Engineer: The site on this archaeal TIGR00725 family protein mixes greasy helical surfaces with polar loops and charged side chains. How does a minibinder cover the first without burying charge against the rest?

The target sequence is: MRKPIVTVFGSNDLSEAPEVEVLCEDLGRAIVDLGCRVACGGLGGSMTAVCRGAQSSQTYQSGDTIGILPMEDADLANPHVDVVIPTGLGLFRNMLVARAGDVCIAVRGGSGTLSEVAFAWQINKPVASLSSTGGWATELAGSRLDHRREGEEVTDLPDVEAAKLWITEVLRL

The starting binder is: RRRRRRRRFNAFNDDDDDDLSPEEFLDAFEDFFLSSNRGSGRRRRMTRDQRDYLDILRSPIRRRRR

Folding the sequences together gives this model.
């Protein structure tokens, strides 16, 4: 049985929200503590922070951080990605990031994060957002993106402890 | 003389996702869907799943404008 993957969507730049960097580190560590791998876009900001946090887990193993890059050059991944997948697909790599996860969590984020949440929603992935982080994560928390998933919402996760409980429940860990 | 306007589809500085407005992002996906569907010299068409994705993406954008 393969390790579950939790995909994290988030901003490439956290300079205006340094507290979100700490939350990303805590989230990454929690994911690996639960026996899961982290997947992300492999670049900076939240993606670097979540991978760094994952590597700080006492149960971390090489292979637990996956970066799916928009570029063709694997060397452009942040230094905390164990498994680098250079796609060359640009903006459209966002669909692969969403599909890689068994569950998906958005943190802050701009239009790229919105597109990833929308795709996760379309393909019936469990998707949640850390609602205290601003950006589209705050806007999307508790929302229903269309009628095809009746009765469902983007799950509102107020903090990392809520994220741990949600991941445990949805993945039946 | 070439103008630098609508960045090419795969402009890959580290912040290109975050720099696009929601409308620019929608346009990029629409163009991608149309270019990837075989449109025989007439009018390329999006599949239903592609149209539905764009509608899902538009929904929160419209809600925010209210």
């Amino acid at each position: 049985m393969r390790k579950p993957i939790v995909t994290v969507f988030g901003s490439n730049d956290l300079s205006e929200a340094p507290e979100v960097e700490v939350l990303c580190e805590d989230l990454g560590r929690a994911i690996v503590d639960l026996g899961c791998r982290v997947a992300c876009g492999g670049l900076g900001g939240s993606m670097t922070a979540v991978c760094r946090g994952a590597q700080s887990s006492q149960t971390y193993q090489s292979g637990d951080t996956i970066g799916i890059l928009p570029m063709e050059d694997a060397d452009l991944a942040n230094p905390h990605v164990d498994v680098v997948i250079p796609t060359g697909l640009g903006l459209f790599r966002n669909m692969l990031v969403a599909r890689a996860g068994d569950v998906c969590i958005a943190v802050r984020g701009g239009s790229g994060t919105l597109s990833e949440v929308a795709f996760a929603w379309q393909i019936n992935k469990p998707v949640a957002s850390l609602s205290s982080t601003g950006g589209w994560a705050t806007e999307l928390a508790g929302s229903r993106l269309d009628h095809r998933r009746e009765g469902e919402e983007v799950t509102d996760l107020p903090d990392v402890e809520a994220a741990k409980l949600w991941i445990t429940e949805v993945l039946r860990l | 003389r070439r103008r630098r306007r609508r960045r090419r589809f795969n402009a890959f500085n580290d912040d290109d996702d975050d720099d696009l407005s929601p409308e620019e992002f929608l346009d990029a996906f629409e163009d991608f869907f149309l270019s990837s569907n075989r449109g025989s010299g007439r009018r390329r068409r999006m599949t239903r799943d592609q149209r539905d994705y764009l509608d899902i993406l538009r929904s929160p954008i419209r809600r925010r404008r209210r």

Analyst: We can explore that through replacements in the binder, comparing each trial with the parent sequence, the best design so far. All structures and binding changes here are model predictions, not measurements.

Engineer: The first trial combines F32W and R64K. Binder F32 rests on target F92, and R64 on target W136 and E139. Should this pair be avoided?

Analyst: Yes, predicted binding drops. No reliable pose emerges, so although both replacements keep their chemical class, neither can be singled out.

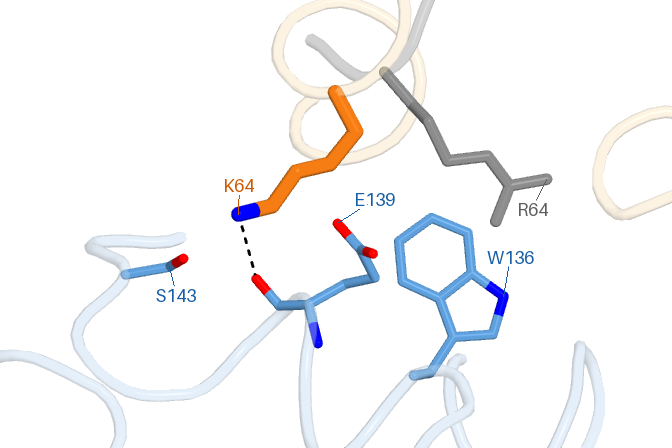
R64K near target W136, E139 and S143, with the old side chain gray, the new one orange and target residues blue. Only one of the repeated predictions is pictured each time, with dashes for its possible hydrogen bonds; only those that persist from model to model count as bonds in the text.

Engineer: Next, F32W comes with P22D, at a first-helix proline that grazes target S111. Determine whether binding rises.

Analyst: No, it is predicted to fall, and the placement is uncertain. F32W is common to both losses, but has not appeared alone.

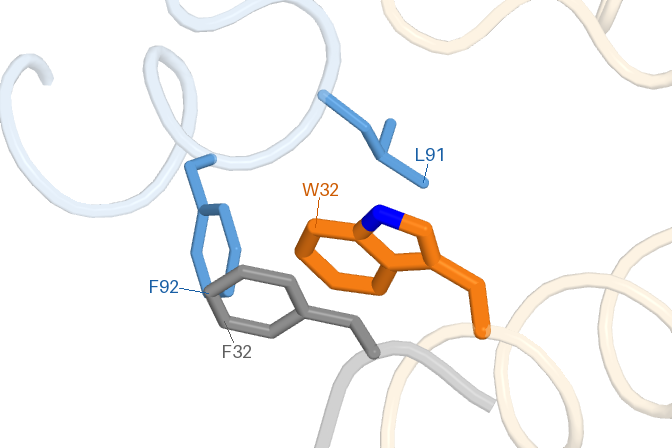
F32W beside target L91 and F92.

Engineer: Binder loop residues D14 and L20 make backbone hydrogen bonds to target N12 and S111, respectively. How do D14N and L20I look for binding?

Analyst: Poor; modelled binding deteriorates, with no dependable pose. Isoleucine branches close to the backbone and might distort the loop, though that is conjecture.

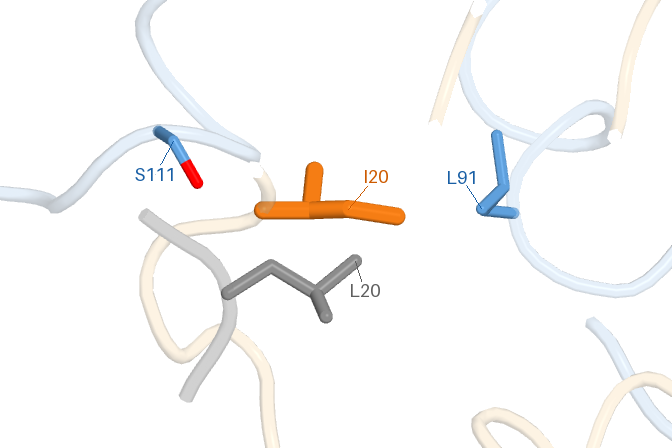
L20I beside target L91 and S111.

Engineer: Rank F32L with R63S against the parent sequence. F32 touches target F92, while R63 hydrogen-bonds to the backbone of target R144.

Analyst: The parent sequence is predicted to bind more strongly. The variant has no clear placement; losing an aromatic ring or arginine's reach could each matter.

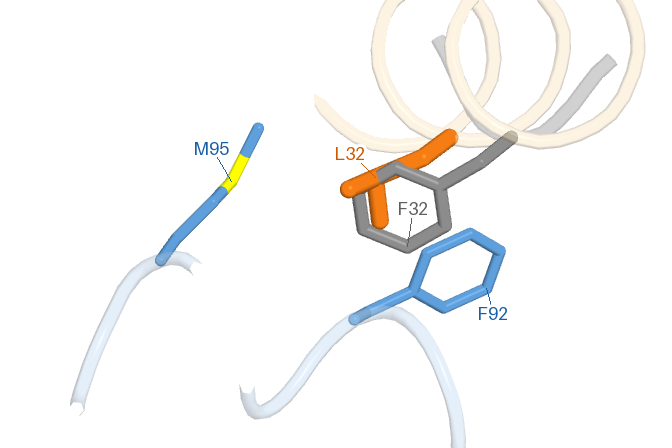
F32L beside target F92 and M95.

Engineer: Binder F29 lies against target F92 and M95, and D52 forms a salt bridge with target R148. Should F29M with D52S be avoided?

Analyst: Not necessarily; the prediction is neutral, and the parent sequence stays. M29 meets target L91 and F92, while S52 only brushes Q122 and R148. The salt bridge seems dispensable here, though new binder loop contacts with target L43 and N12 may compensate.

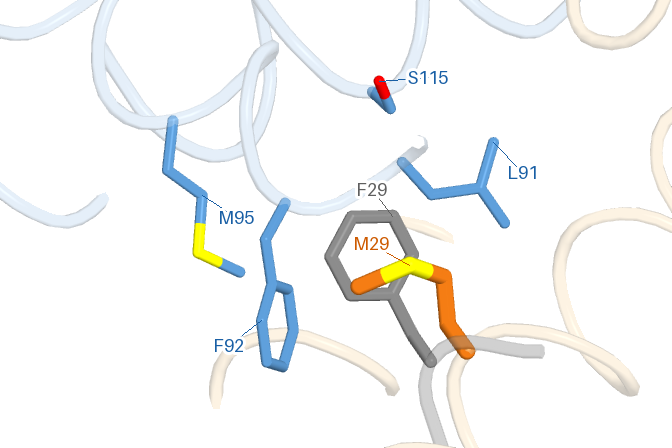
F29M among target L91, F92, M95 and S115.

Engineer: Now D14V and R64V, replacing the aspartate bonded to target N12 and the arginine lying on W136 and E139. Determine whether binding rises.

Analyst: Yes, it rises in the prediction, and both carry forward. V14 gives up that bond for contact with target L91, V64 keeps the arginine's partners, and binder D15 reaches target M71. Compact nonpolar groups plausibly suit the leucine and tryptophan, but the credit is shared.

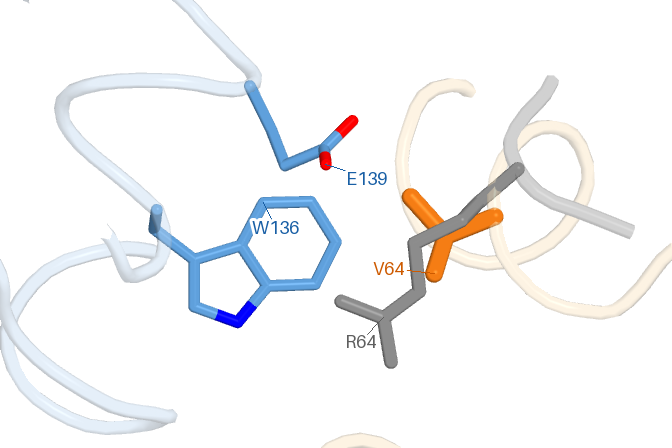
R64V beside target W136 and E139.

Engineer: In the second helix, D49 has a backbone hydrogen bond to target Q122, and I56 nestles among target A118, W121, Q122, L145 and D146. How do D49S and I56P look?

Analyst: Very poor; predicted binding deteriorates sharply, leaving no trustworthy pose. Proline lacks the amide hydrogen a helix needs and probably disrupts this well-enclosed position.

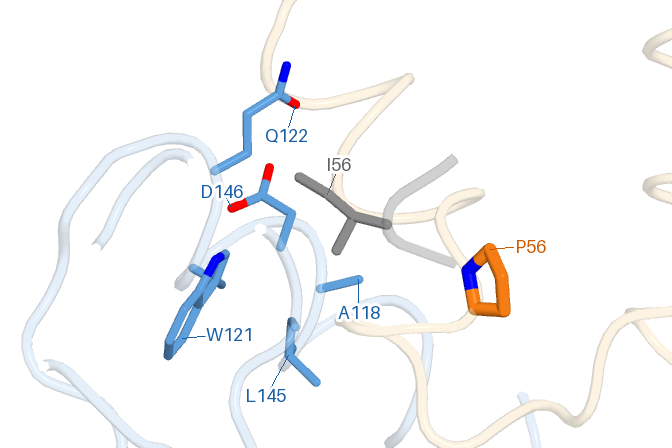
I56P, laid onto the earlier design's pose, among target A118, W121, Q122, L145 and D146.

Engineer: Rank L20V with V64R against the parent sequence. L20 touches target L91 and bonds to S111; V64 sits on target W136 and E139.

Analyst: The parent sequence is far stronger by prediction, and the variant's pose is unresolved. Restoring arginine may undo the earlier gain, and shortening the leucine may loosen the loop.

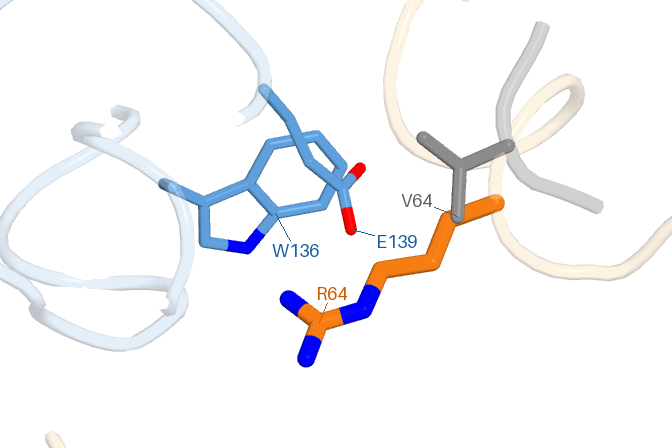
V64R beside target W136 and E139.

Engineer: Should D49L with Y53N be avoided? D49 bonds to target Q122, while Y53 covers target A118 and F119 and hydrogen-bonds to the S115 backbone.

Analyst: Yes, computed binding drops steeply, without a credible pose. Asparagine is probably too short and polar to do both of tyrosine's jobs, though D49L may contribute.

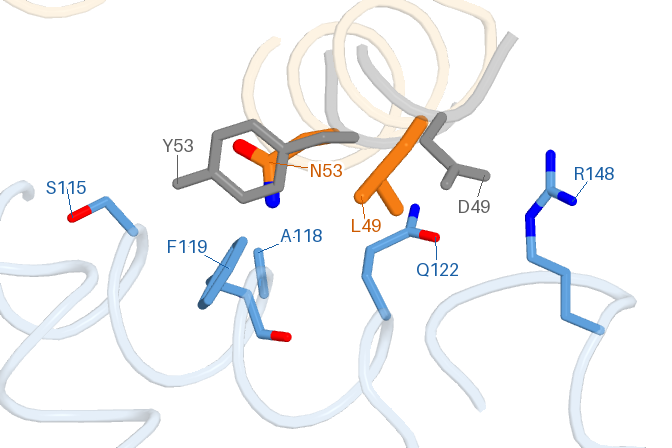
Y53N and D49L near target S115, A118, F119, Q122 and R148.

Engineer: Binder D15 contacts target M71, and D16 touches and hydrogen-bonds to target N12. Determine whether binding rises after D15E and D16S.

Analyst: No, it stays flat in the model, so neither is kept. E15 skims target L43, P70 and M71, and S16 skims N12. The original contacts apparently contribute little.

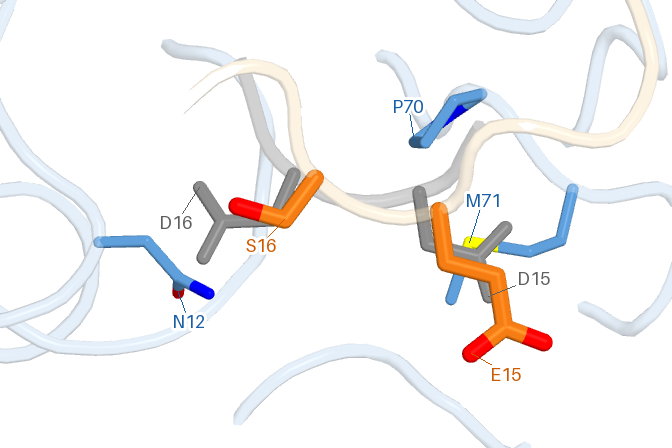
D15E and D16S near target N12, P70 and M71.

Engineer: How do D52K and P60Y look? D52 pairs with target R148, and P60 tucks against target L114, W136 and L140.

Analyst: Very poor; expected binding falls a long way, with no settled placement. Lysine would face a like charge, a harsher change than the earlier serine, and tyrosine may overfill proline's niche.

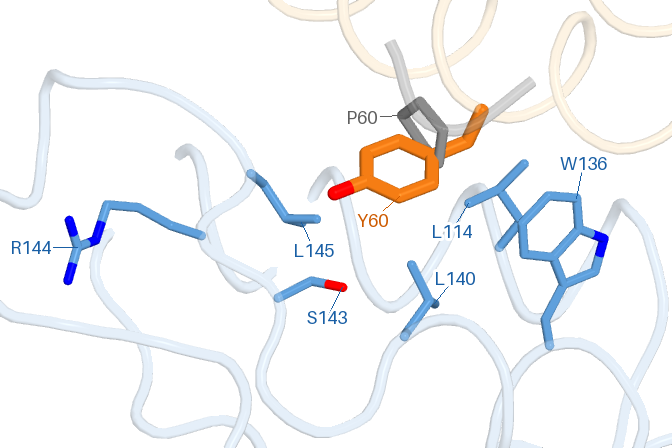
P60Y among target L114, W136, L140, S143, R144 and L145.

Engineer: Rank F12K with Y53Q against the parent sequence. F12 now lies on target L89 and F92; Y53 still spans target S115, A118 and F119.

Analyst: The parent sequence is predicted to bind much more strongly. No pose is dependable, but both replacements remove rings from nonpolar surfaces, a likely cost.

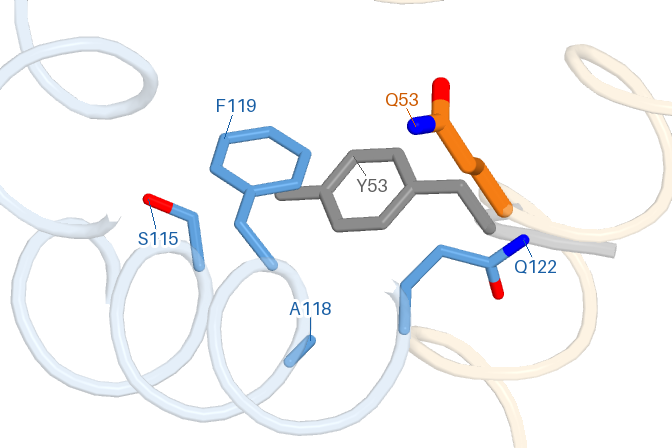
Y53Q near target S115, A118, F119 and Q122.

Engineer: L57 contacts target L114, S115 and A118, and V64 contacts target W136 and E139. Should L57K with V64L be avoided?

Analyst: Yes, predicted binding drops heavily and the pose becomes uncertain. Burying lysine's charge is the likelier cause, so this says little about leucine at 64.

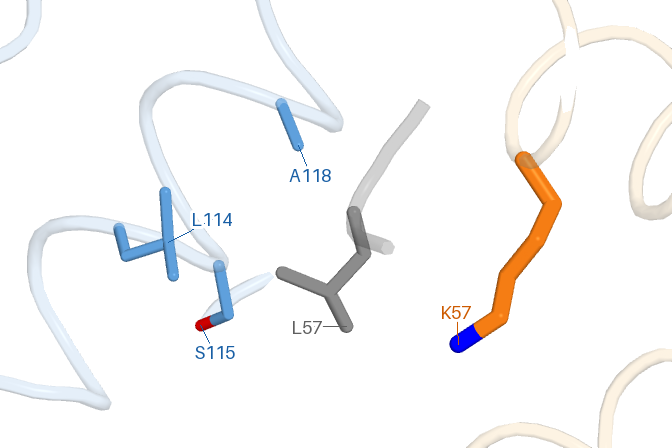
L57K, laid onto the earlier design's pose, beside target L114, S115 and A118.

Engineer: Now F25V with F32W. F25 rests on target L91, S111, G112 and S115, and F32 on target F92. Determine whether binding rises.

Analyst: Yes, the predicted rise is large, and both join the parent sequence. V25 retains target L91 and S111, while W32 covers F92 and M95. Binder F12 gains a backbone-to-backbone hydrogen bond with target G90, D17 reaches L91 as V14 leaves it, and P22 reaches W136. The smaller valine may let the helix and loop reseat, which could explain why F32W fares differently this time.

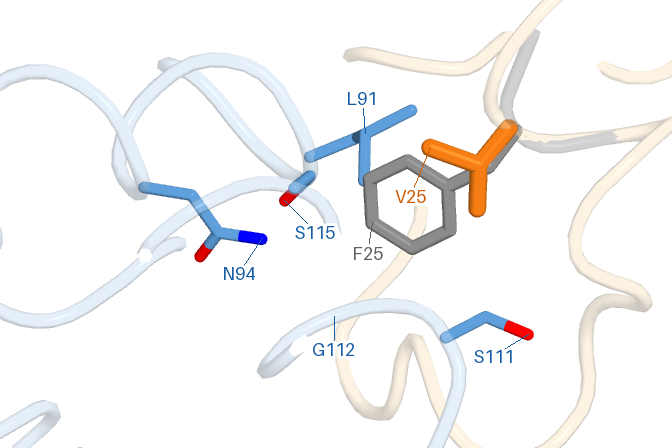
F25V among target L91, N94, S111, G112 and S115.

Engineer: How do F12Y and W32F look? F12 touches target L89 and F92 and bonds to G90; W32 touches target F92 and M95.

Analyst: Unremarkable, with modelled binding about unchanged, so the parent sequence stands. Both new rings keep the same packing partners, although the G90 bond disappears. Tryptophan looks optional, which points toward F25V as the main source of the previous gain without isolating it.

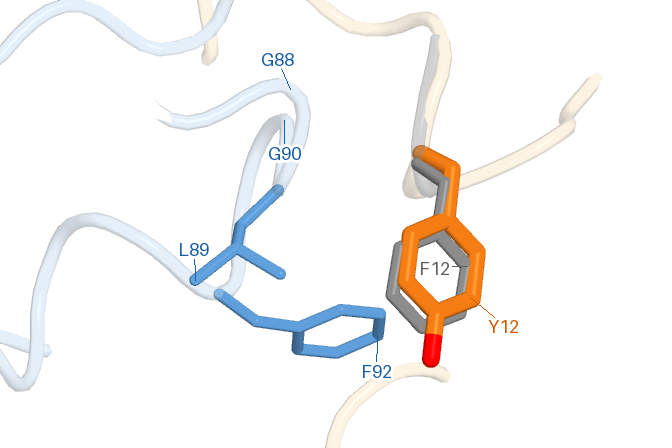
F12Y near target G88, L89, G90 and F92.

Engineer: Rank D15T with D16N against the parent sequence. D15 touches target M71, and D16 hydrogen-bonds to target N12.

Analyst: The variant appears stronger in the prediction, and both are kept. T15 contacts target P70 as well as M71, while N16 stays against N12 without the bond. Threonine's methyl group may suit that nonpolar pair, and shedding two charges may ease burial of the loop.

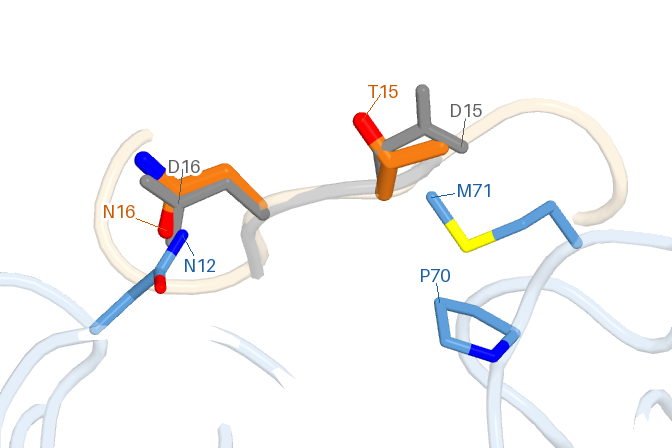
D15T and D16N near target N12, P70 and M71.

Engineer: Which design comes out best overall?

Analyst: That one, carrying D14V, D15T, D16N, F25V, F32W and R64V. It has a confidently modelled interface and far better predicted binding than the start.

Its sequence is: RRRRRRRRFNAFNVTNDDDLSPEEVLDAFEDWFLSSNRGSGRRRRMTRDQRDYLDILRSPIRRVRR

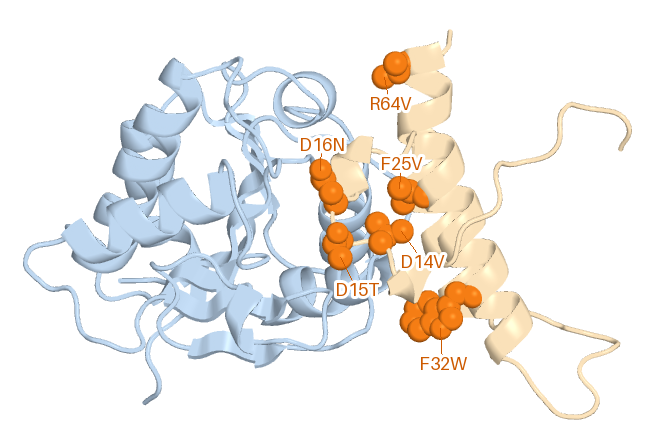
The final complex, with the target pale blue, the binder pale orange and side chains that differ from the start as orange spheres.

Engineer: So what does this target want from a binder?

Analyst: The predictions favor nonpolar cover for target L89, L91, F92 and M95: aromatic rings at binder 12 and 32, leucine at 20, a compact valine at 25, and phenylalanine or methionine at 29. The binder's loop adds backbone hydrogen bonds to target G90, L91 and S111, and does best with uncharged residues at 14 to 16.

On the second helix, they favor Y53 for its ring and hydrogen bond, I56 and L57 around target A118, and compact P60 and V64 toward target L114, L140 and W136. The D52 salt bridge appears negotiable.

They disfavor lysine at binder 12, 52 or 57, polar amides at 53, proline at 56, a bulky ring at 60 and a return to arginine at 64. Every trial changes two residues, so each single-position preference remains an inference.